The target is a Rieske 2Fe-2S domain-containing protein from Pseudomonadota.

Target sequence: MKTSELIAAGETYLCEVADVPEGGAKRVELAGRPPIGVFNLDGALHAIDDTCSHGNASLCDGEIDTEDGIVACPYHEGCFDIRTGAAVSAPCILPVRVWPISIVDGKVYLDEESR

Starting minibinder sequence: QRSPAGRREYRRAMIHVTRVAKEVKAAARGQATEAELEAAILPQLSPLEREAFLENPEPLMLLQ

Predicted complex (target, then binder):
Amino acid sequence: MKTSELIAAGETYLCEVADVPEGGAKRVELAGRPPIGVFNLDGALHAIDDTCSHGNASLCDGEIDTEDGIVACPYHEGCFDIRTGAAVSAPCILPVRVWPISIVDGKVYLDEESR
Amino acid sequence: QRSPAGRREYRRAMIHVTRVAKEVKAAARGQATEAELEAAILPQLSPLEREAFLENPEPLMLLQ
Repeated sequence: MKTSELIAAGETYLCEVADVPEGGAKRVELAGRPPIGVFNLDGALHAIDDTCSHGNASLCDGEIDTEDGIVACPYHEGCFDIRTGAAVSAPCILPVRVWPISIVDGKVYLDEESR
Repeated sequence: QRSPAGRREYRRAMIHVTRVAKEVKAAARGQATEAELEAAILPQLSPLEREAFLENPEPLMLLQ
């Protein structure tokens, strides 16, 4: 499937790869849906919901531990696995969604299958 | 307000505590009281982990 067919099939642009340096994150605001956080772990980008499942905090504002692949929610320090969206420590219990992505020409898109 | 290393140590402790709590609850299959779950969880924790658990046990007792 060509790049233009992926975009035409409803892939949503998120950000540039360059917007997310290693160990960093980018909060992406999207019309009509909750924001998505794009995280860089060791050069690989991962997208998860930006809204913490416990307290409505922005996970992109949280402390990222690239060695353990987790982000700590800034409000109560509960942690999520960035790769899987799992809540890995209290007080966070419910996971956040993981949004598979595609990178085309240095641009990051949501995969249509990530529904 | 700890150093970065201290925050990492605490986070790793809470991750382990959370894993133990989930495993104990899964093994009980909803058939244990909170007191019984706590009694099964605490012996599996280090002193640091036990302190962390006792500071805020309620989220760890939730069914997940």

All structures and binding effects described here are computed, not measured.

The first design makes R8N+R12L+L60F in the starting binder. Binder R8 forms salt bridges with target D65 and E67, R12 with target E67 and D68, and L60 rests against target A90. The mutant is predicted to engage the target less tightly than its parent, the best design so far. It has no reliable modelled pose, but losing positive charge beside an acidic patch is a plausible cause.

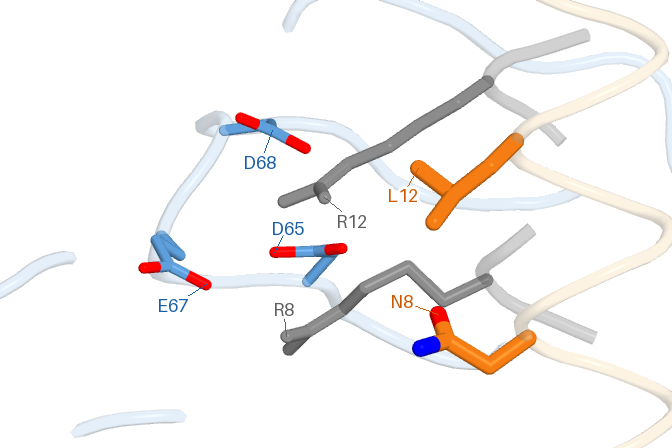
R8N and R12L near target D65, E67 and D68, with old side chains gray, new ones orange and target residues blue. In every panel, a dashed line is a polar contact in that particular model; the text goes by what most predictions agree on, which may be fewer bonds.

Next comes P4R+H16R+L60V. Of the old residues, only L60 steadily touches the target, at A90. The modelled complex is likely tighter than the parent's, so this design becomes the parent. R4 gains a salt bridge to target E63, R16 makes no lasting contact, and V60 only grazes A90. The new charge pair may explain the gain, though no mutation is tested alone.

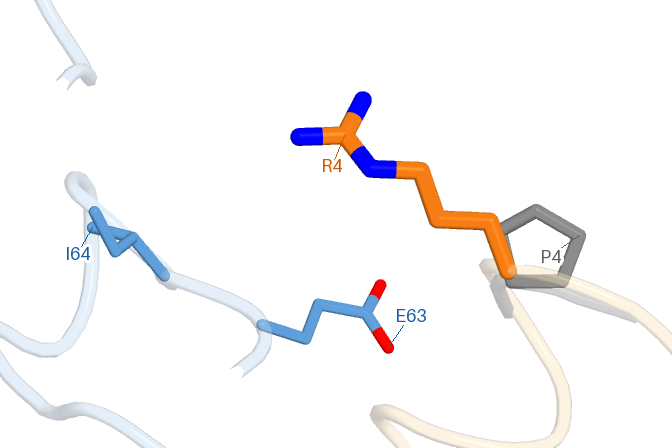
P4R beside target E63 and I64.

R4K+T18K changes that arginine along with T18, which lies against target V88 and S89 and hydrogen-bonds to the backbone of A90. Predicted binding falls sharply, and no dependable pose emerges. Lysine keeps the charge at position 4 but may be too long to reproduce threonine's hydrogen bond at 18.

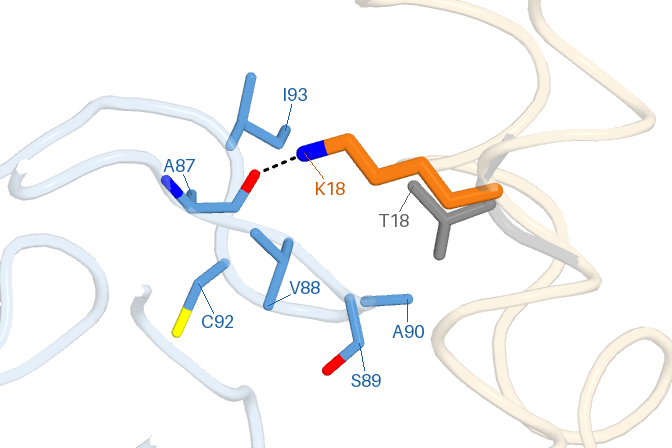
T18K near target V88, S89 and A90.

In R4M+I15Y+P59K, the outgoing R4 pairs with target E63, I15 touches target V88, and P59 meets target P91. The result is expected to be a far looser binder than the parent. Its placement is uncertain, and lost charge pairing or disturbed nonpolar packing could be responsible.

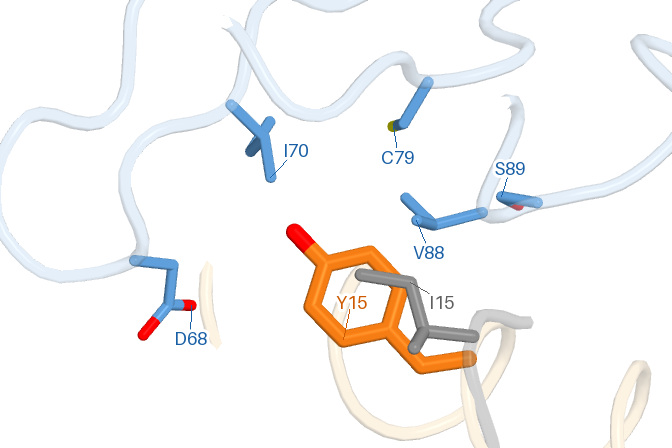
I15Y near target I70, C79 and V88.

K25M alters a first-helix residue with no lasting target contact. The outcome is a predicted gain in binding, and the mutation is carried forward. M25 has no steady partner on the target either, so the contacts do not explain the gain.

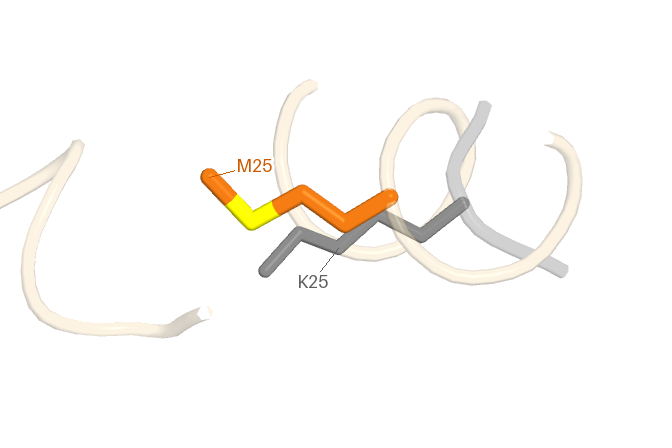
K25M, with no target residue close enough to draw.

R7M+R11G+L63I spans the first and third helices. R7 pairs with target E63, R11 bridges target E63 and D65 while touching C79, and L63 sits against target A90 and I93. This binder is predicted to hold the target far less tightly than the parent. No pose is trustworthy, but the mutations remove charge, and glycine may also destabilize the helix.

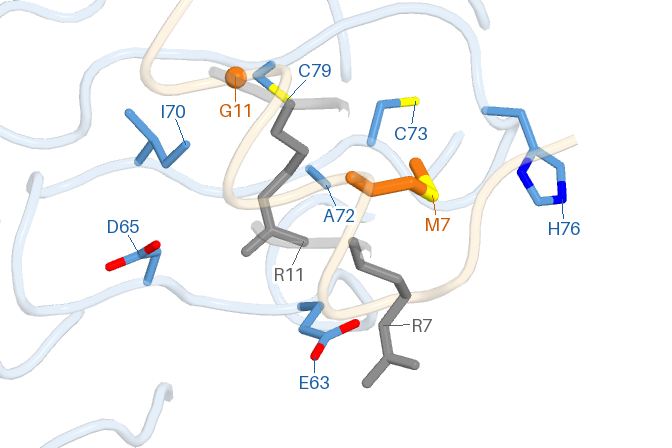
R11G and R7M near target E63, D65 and C79.

R8K+R11Q+M14W replaces the arginines serving target E63, D65 and E67, plus a methionine that brushes target S89. The computed complex is likely much looser than the parent's, and its geometry is unresolved. Neutral glutamine cannot form salt bridges, and tryptophan may crowd the target loop.

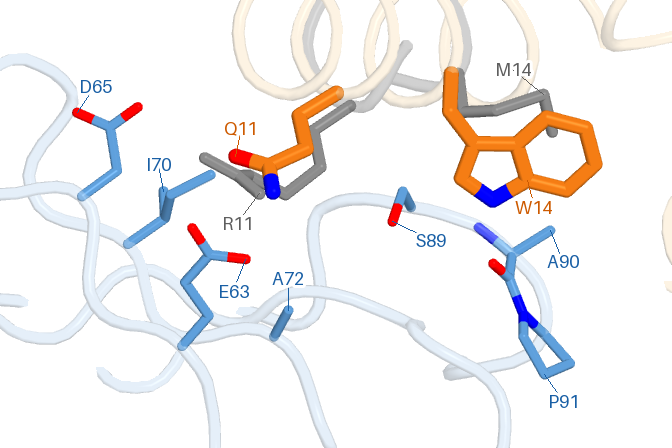
M14W and R11Q laid onto the parent's pose, near target E63, D65, S89 and A90.

I15L+T18L changes the binder residues that meet target V88, S89 and the A90 backbone. The predicted change in binding is a large decrease, with no convincing pose. Leucine lacks threonine's hydroxyl and branches differently from isoleucine, suggesting that hydrophobicity alone does not satisfy this loop.

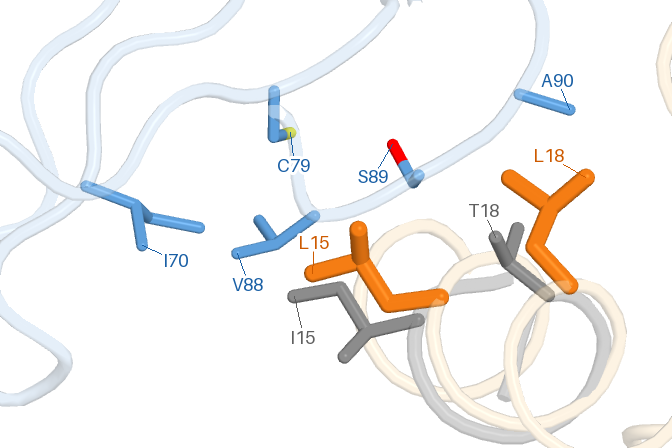
I15L and T18L laid onto the parent's pose, near target V88, S89 and A90.

R11N+I15R+T18F alters the same loop-facing pair together with R11, the partner of target E63 and D65. It is modelled as a much weaker binder than the parent and cannot be placed reliably. Plausibly, asparagine gives up charge pairing, arginine puts charge against a nonpolar surface, and phenylalanine forfeits the hydrogen bond.

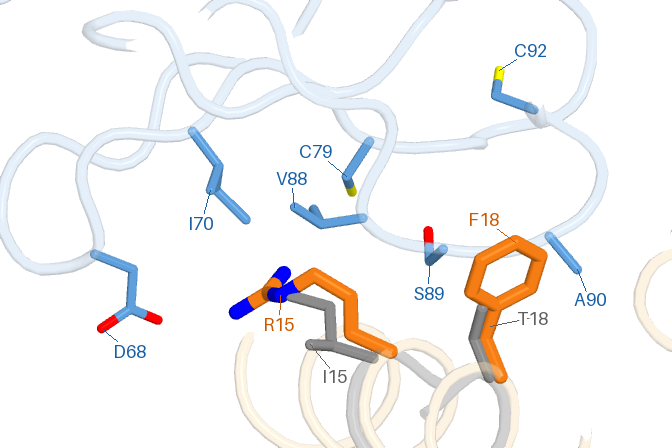
T18F and I15R laid onto the parent's pose, near target I70, V88, S89 and A90.

E51R reverses a charge in the third helix, at a position without steady target contact. The outcome is no real change in predicted binding, and the parent keeps E51. R51 finds no partner either, which suggests that extra positive charge is not enough in itself.

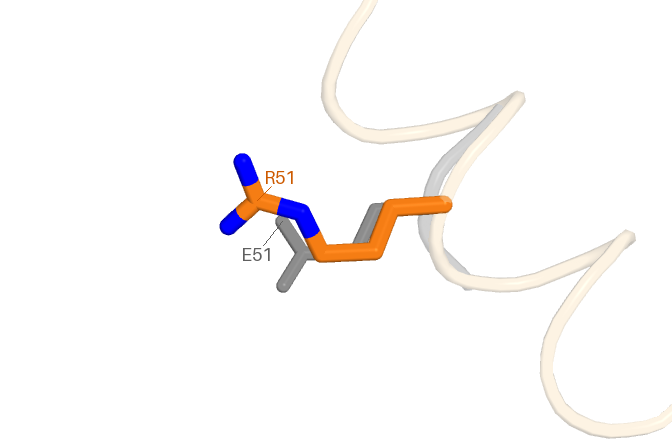
E51R, with no target residue within drawing range.

In R12Y+L63I, the original R12 pairs with target E67 and D68, and L63 contacts target A90 and I93. The mutant is expected to engage far less tightly than the parent, and its pose is unsettled. Tyrosine's lack of charge is a likely cost, although isoleucine's different shape may contribute.

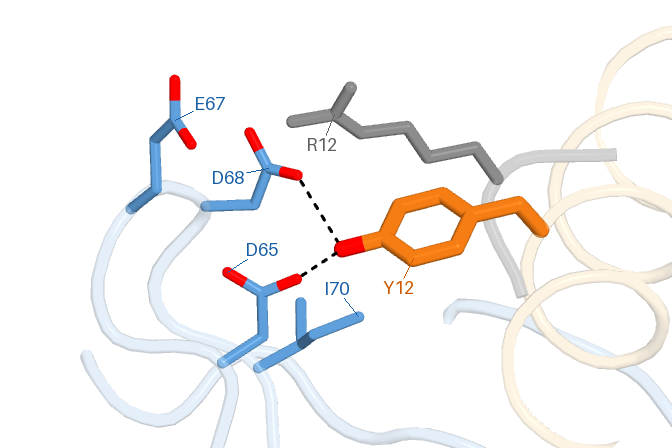
R12Y near target D65, E67, D68 and I70.

R8H+R12K+I15F exchanges the arginines facing target D65, E67 and D68, and the isoleucine on target V88. The modelled complex is likely far looser than the parent's. With no clear pose, the possible causes include histidine being mostly neutral, lysine having less reach, and phenylalanine being too bulky.

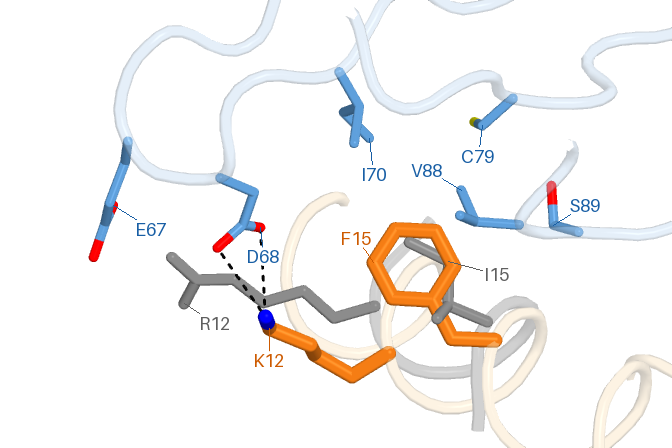
I15F and R12K near target E67, D68 and V88.

With R11Y+M14G+I15R, the contacts in question are R11's with target E63, D65 and C79, M14's light touch on S89, and I15's with V88. Computed binding drops steeply, leaving no dependable pose. Lost salt bridges, a more flexible helix and poorer packing could each play a part.

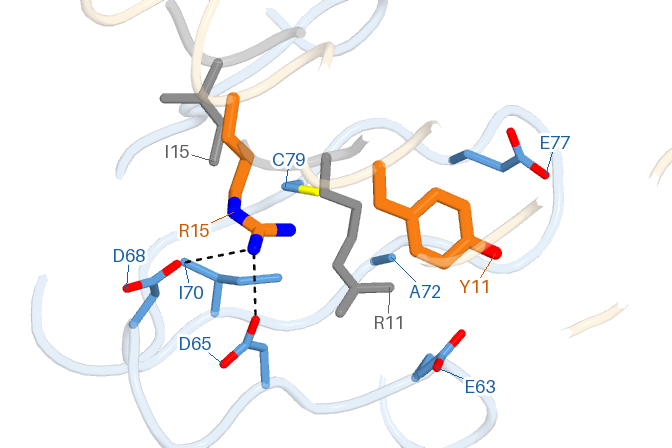
R11Y and I15R near target E63, D65, I70 and C79.

R11K changes only the arginine that bridges target E63 and D65 and leans on C79. The result is a looser predicted binder than the parent. K11 still touches C79, and binder R8 now packs against D65, but the salt bridges from position 11 disappear. Since the charge is unchanged, arginine's reach and broad, hydrogen-bonding guanidinium group probably matter here.

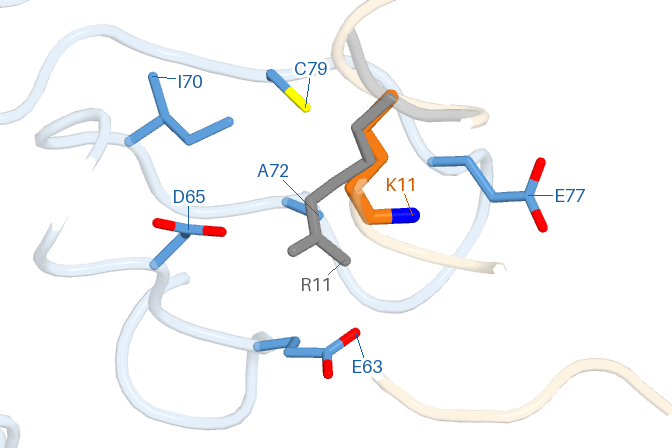
R11K near target E63, D65 and C79.

R4L+R7E+R8I reworks the start of the first helix. In this parent, R4 only skims target E63 and I64, R7 pairs with E63, and R8 with D65 and E67. The outcome is a large predicted loss of binding. No reliable pose is found, but the mutations strip away positive charge, and binder E7 probably repels target E63.

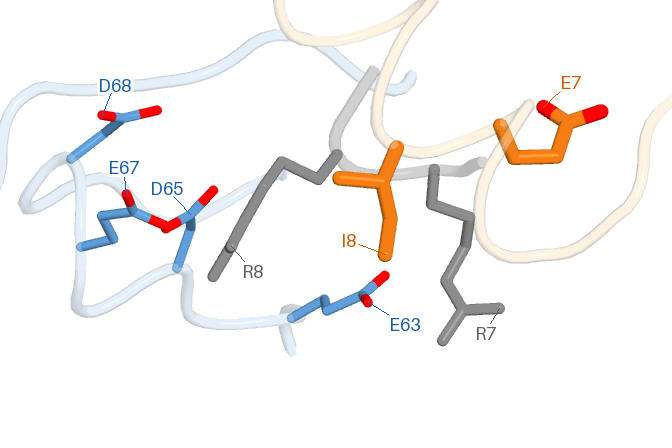
R8I and R7E near target E63, D65, E67 and D68.

A52V+P57K changes third-helix residues that have no consistent target contact. This binder is predicted to engage more tightly than the parent and replaces it. Neither new residue steadily touches the target, but binder M14 now packs against target A90, and T18 against V88. A subtle shift of the helices could be responsible, though the mutations' effects cannot be separated.

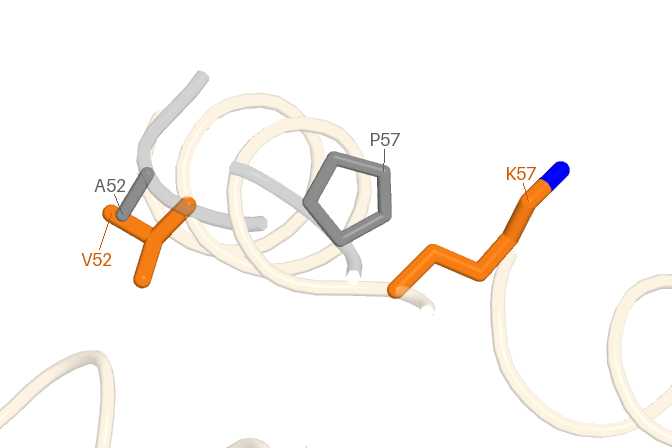
A52V and P57K, with no target residue near enough to show.

In R11L+R19K+Q31E, only R11 starts with steady contacts, bridging target E63 and D65 and lying against I70 and C79. The computed complex is likely much looser than the parent's. L11 packs against target A72 and C79, while K19 and E31 have no steady partners. Binder R12 gains a salt bridge to target D65, and I15 reaches target I70 and C79. These additions apparently cannot make up for R11's salt bridges, in line with R11K, although the other mutations may contribute.

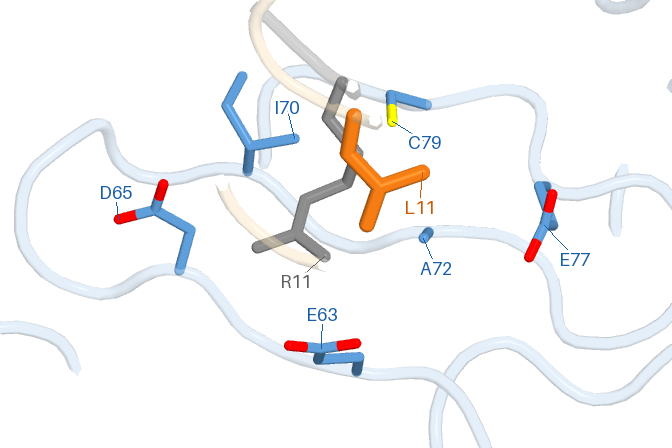
R11L near target E63, D65, A72 and C79.

The best design overall carries P4R+H16R+K25M+A52V+P57K+L60V. It has a confidently modelled interface and is predicted to bind far better than the starting binder.

Final sequence: QRSRAGRREYRRAMIRVTRVAKEVMAAARGQATEAELEAAILPQLSPLEREVFLENKEPVMLLQ

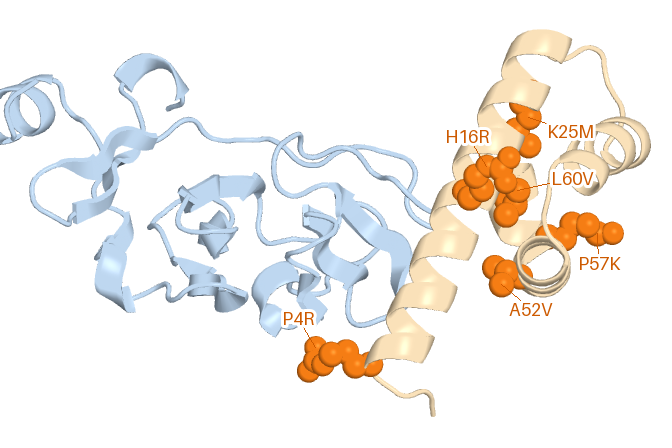
The final complex, with the target pale blue, the binder pale orange and side chains that differ from the start as orange spheres.

Against this target, the predictions favor a helix that presents arginines to the acidic stretch: binder R4 and R7 to target E63, R8 to D65 and E67, R11 to E63 and D65, and R12 to E67 and D68. The evidence is clearest for R11, where even lysine falls short. The other arginines are only changed in combination.

Beside this charged patch, the predictions favor close-fitting, uncharged side chains along the target loop: binder I15 on target V88, M14 on A90, P59 on P91, and L63 on A90 and I93, with the small, polar T18 hydrogen-bonding to the A90 backbone. They argue against removing the interface arginines or putting bulky or charged residues at binder positions 15 and 18, though the latter advice also rests on combined mutations. With that binding face preserved, changes away from it, such as K25M and A52V+P57K, can still improve predicted binding.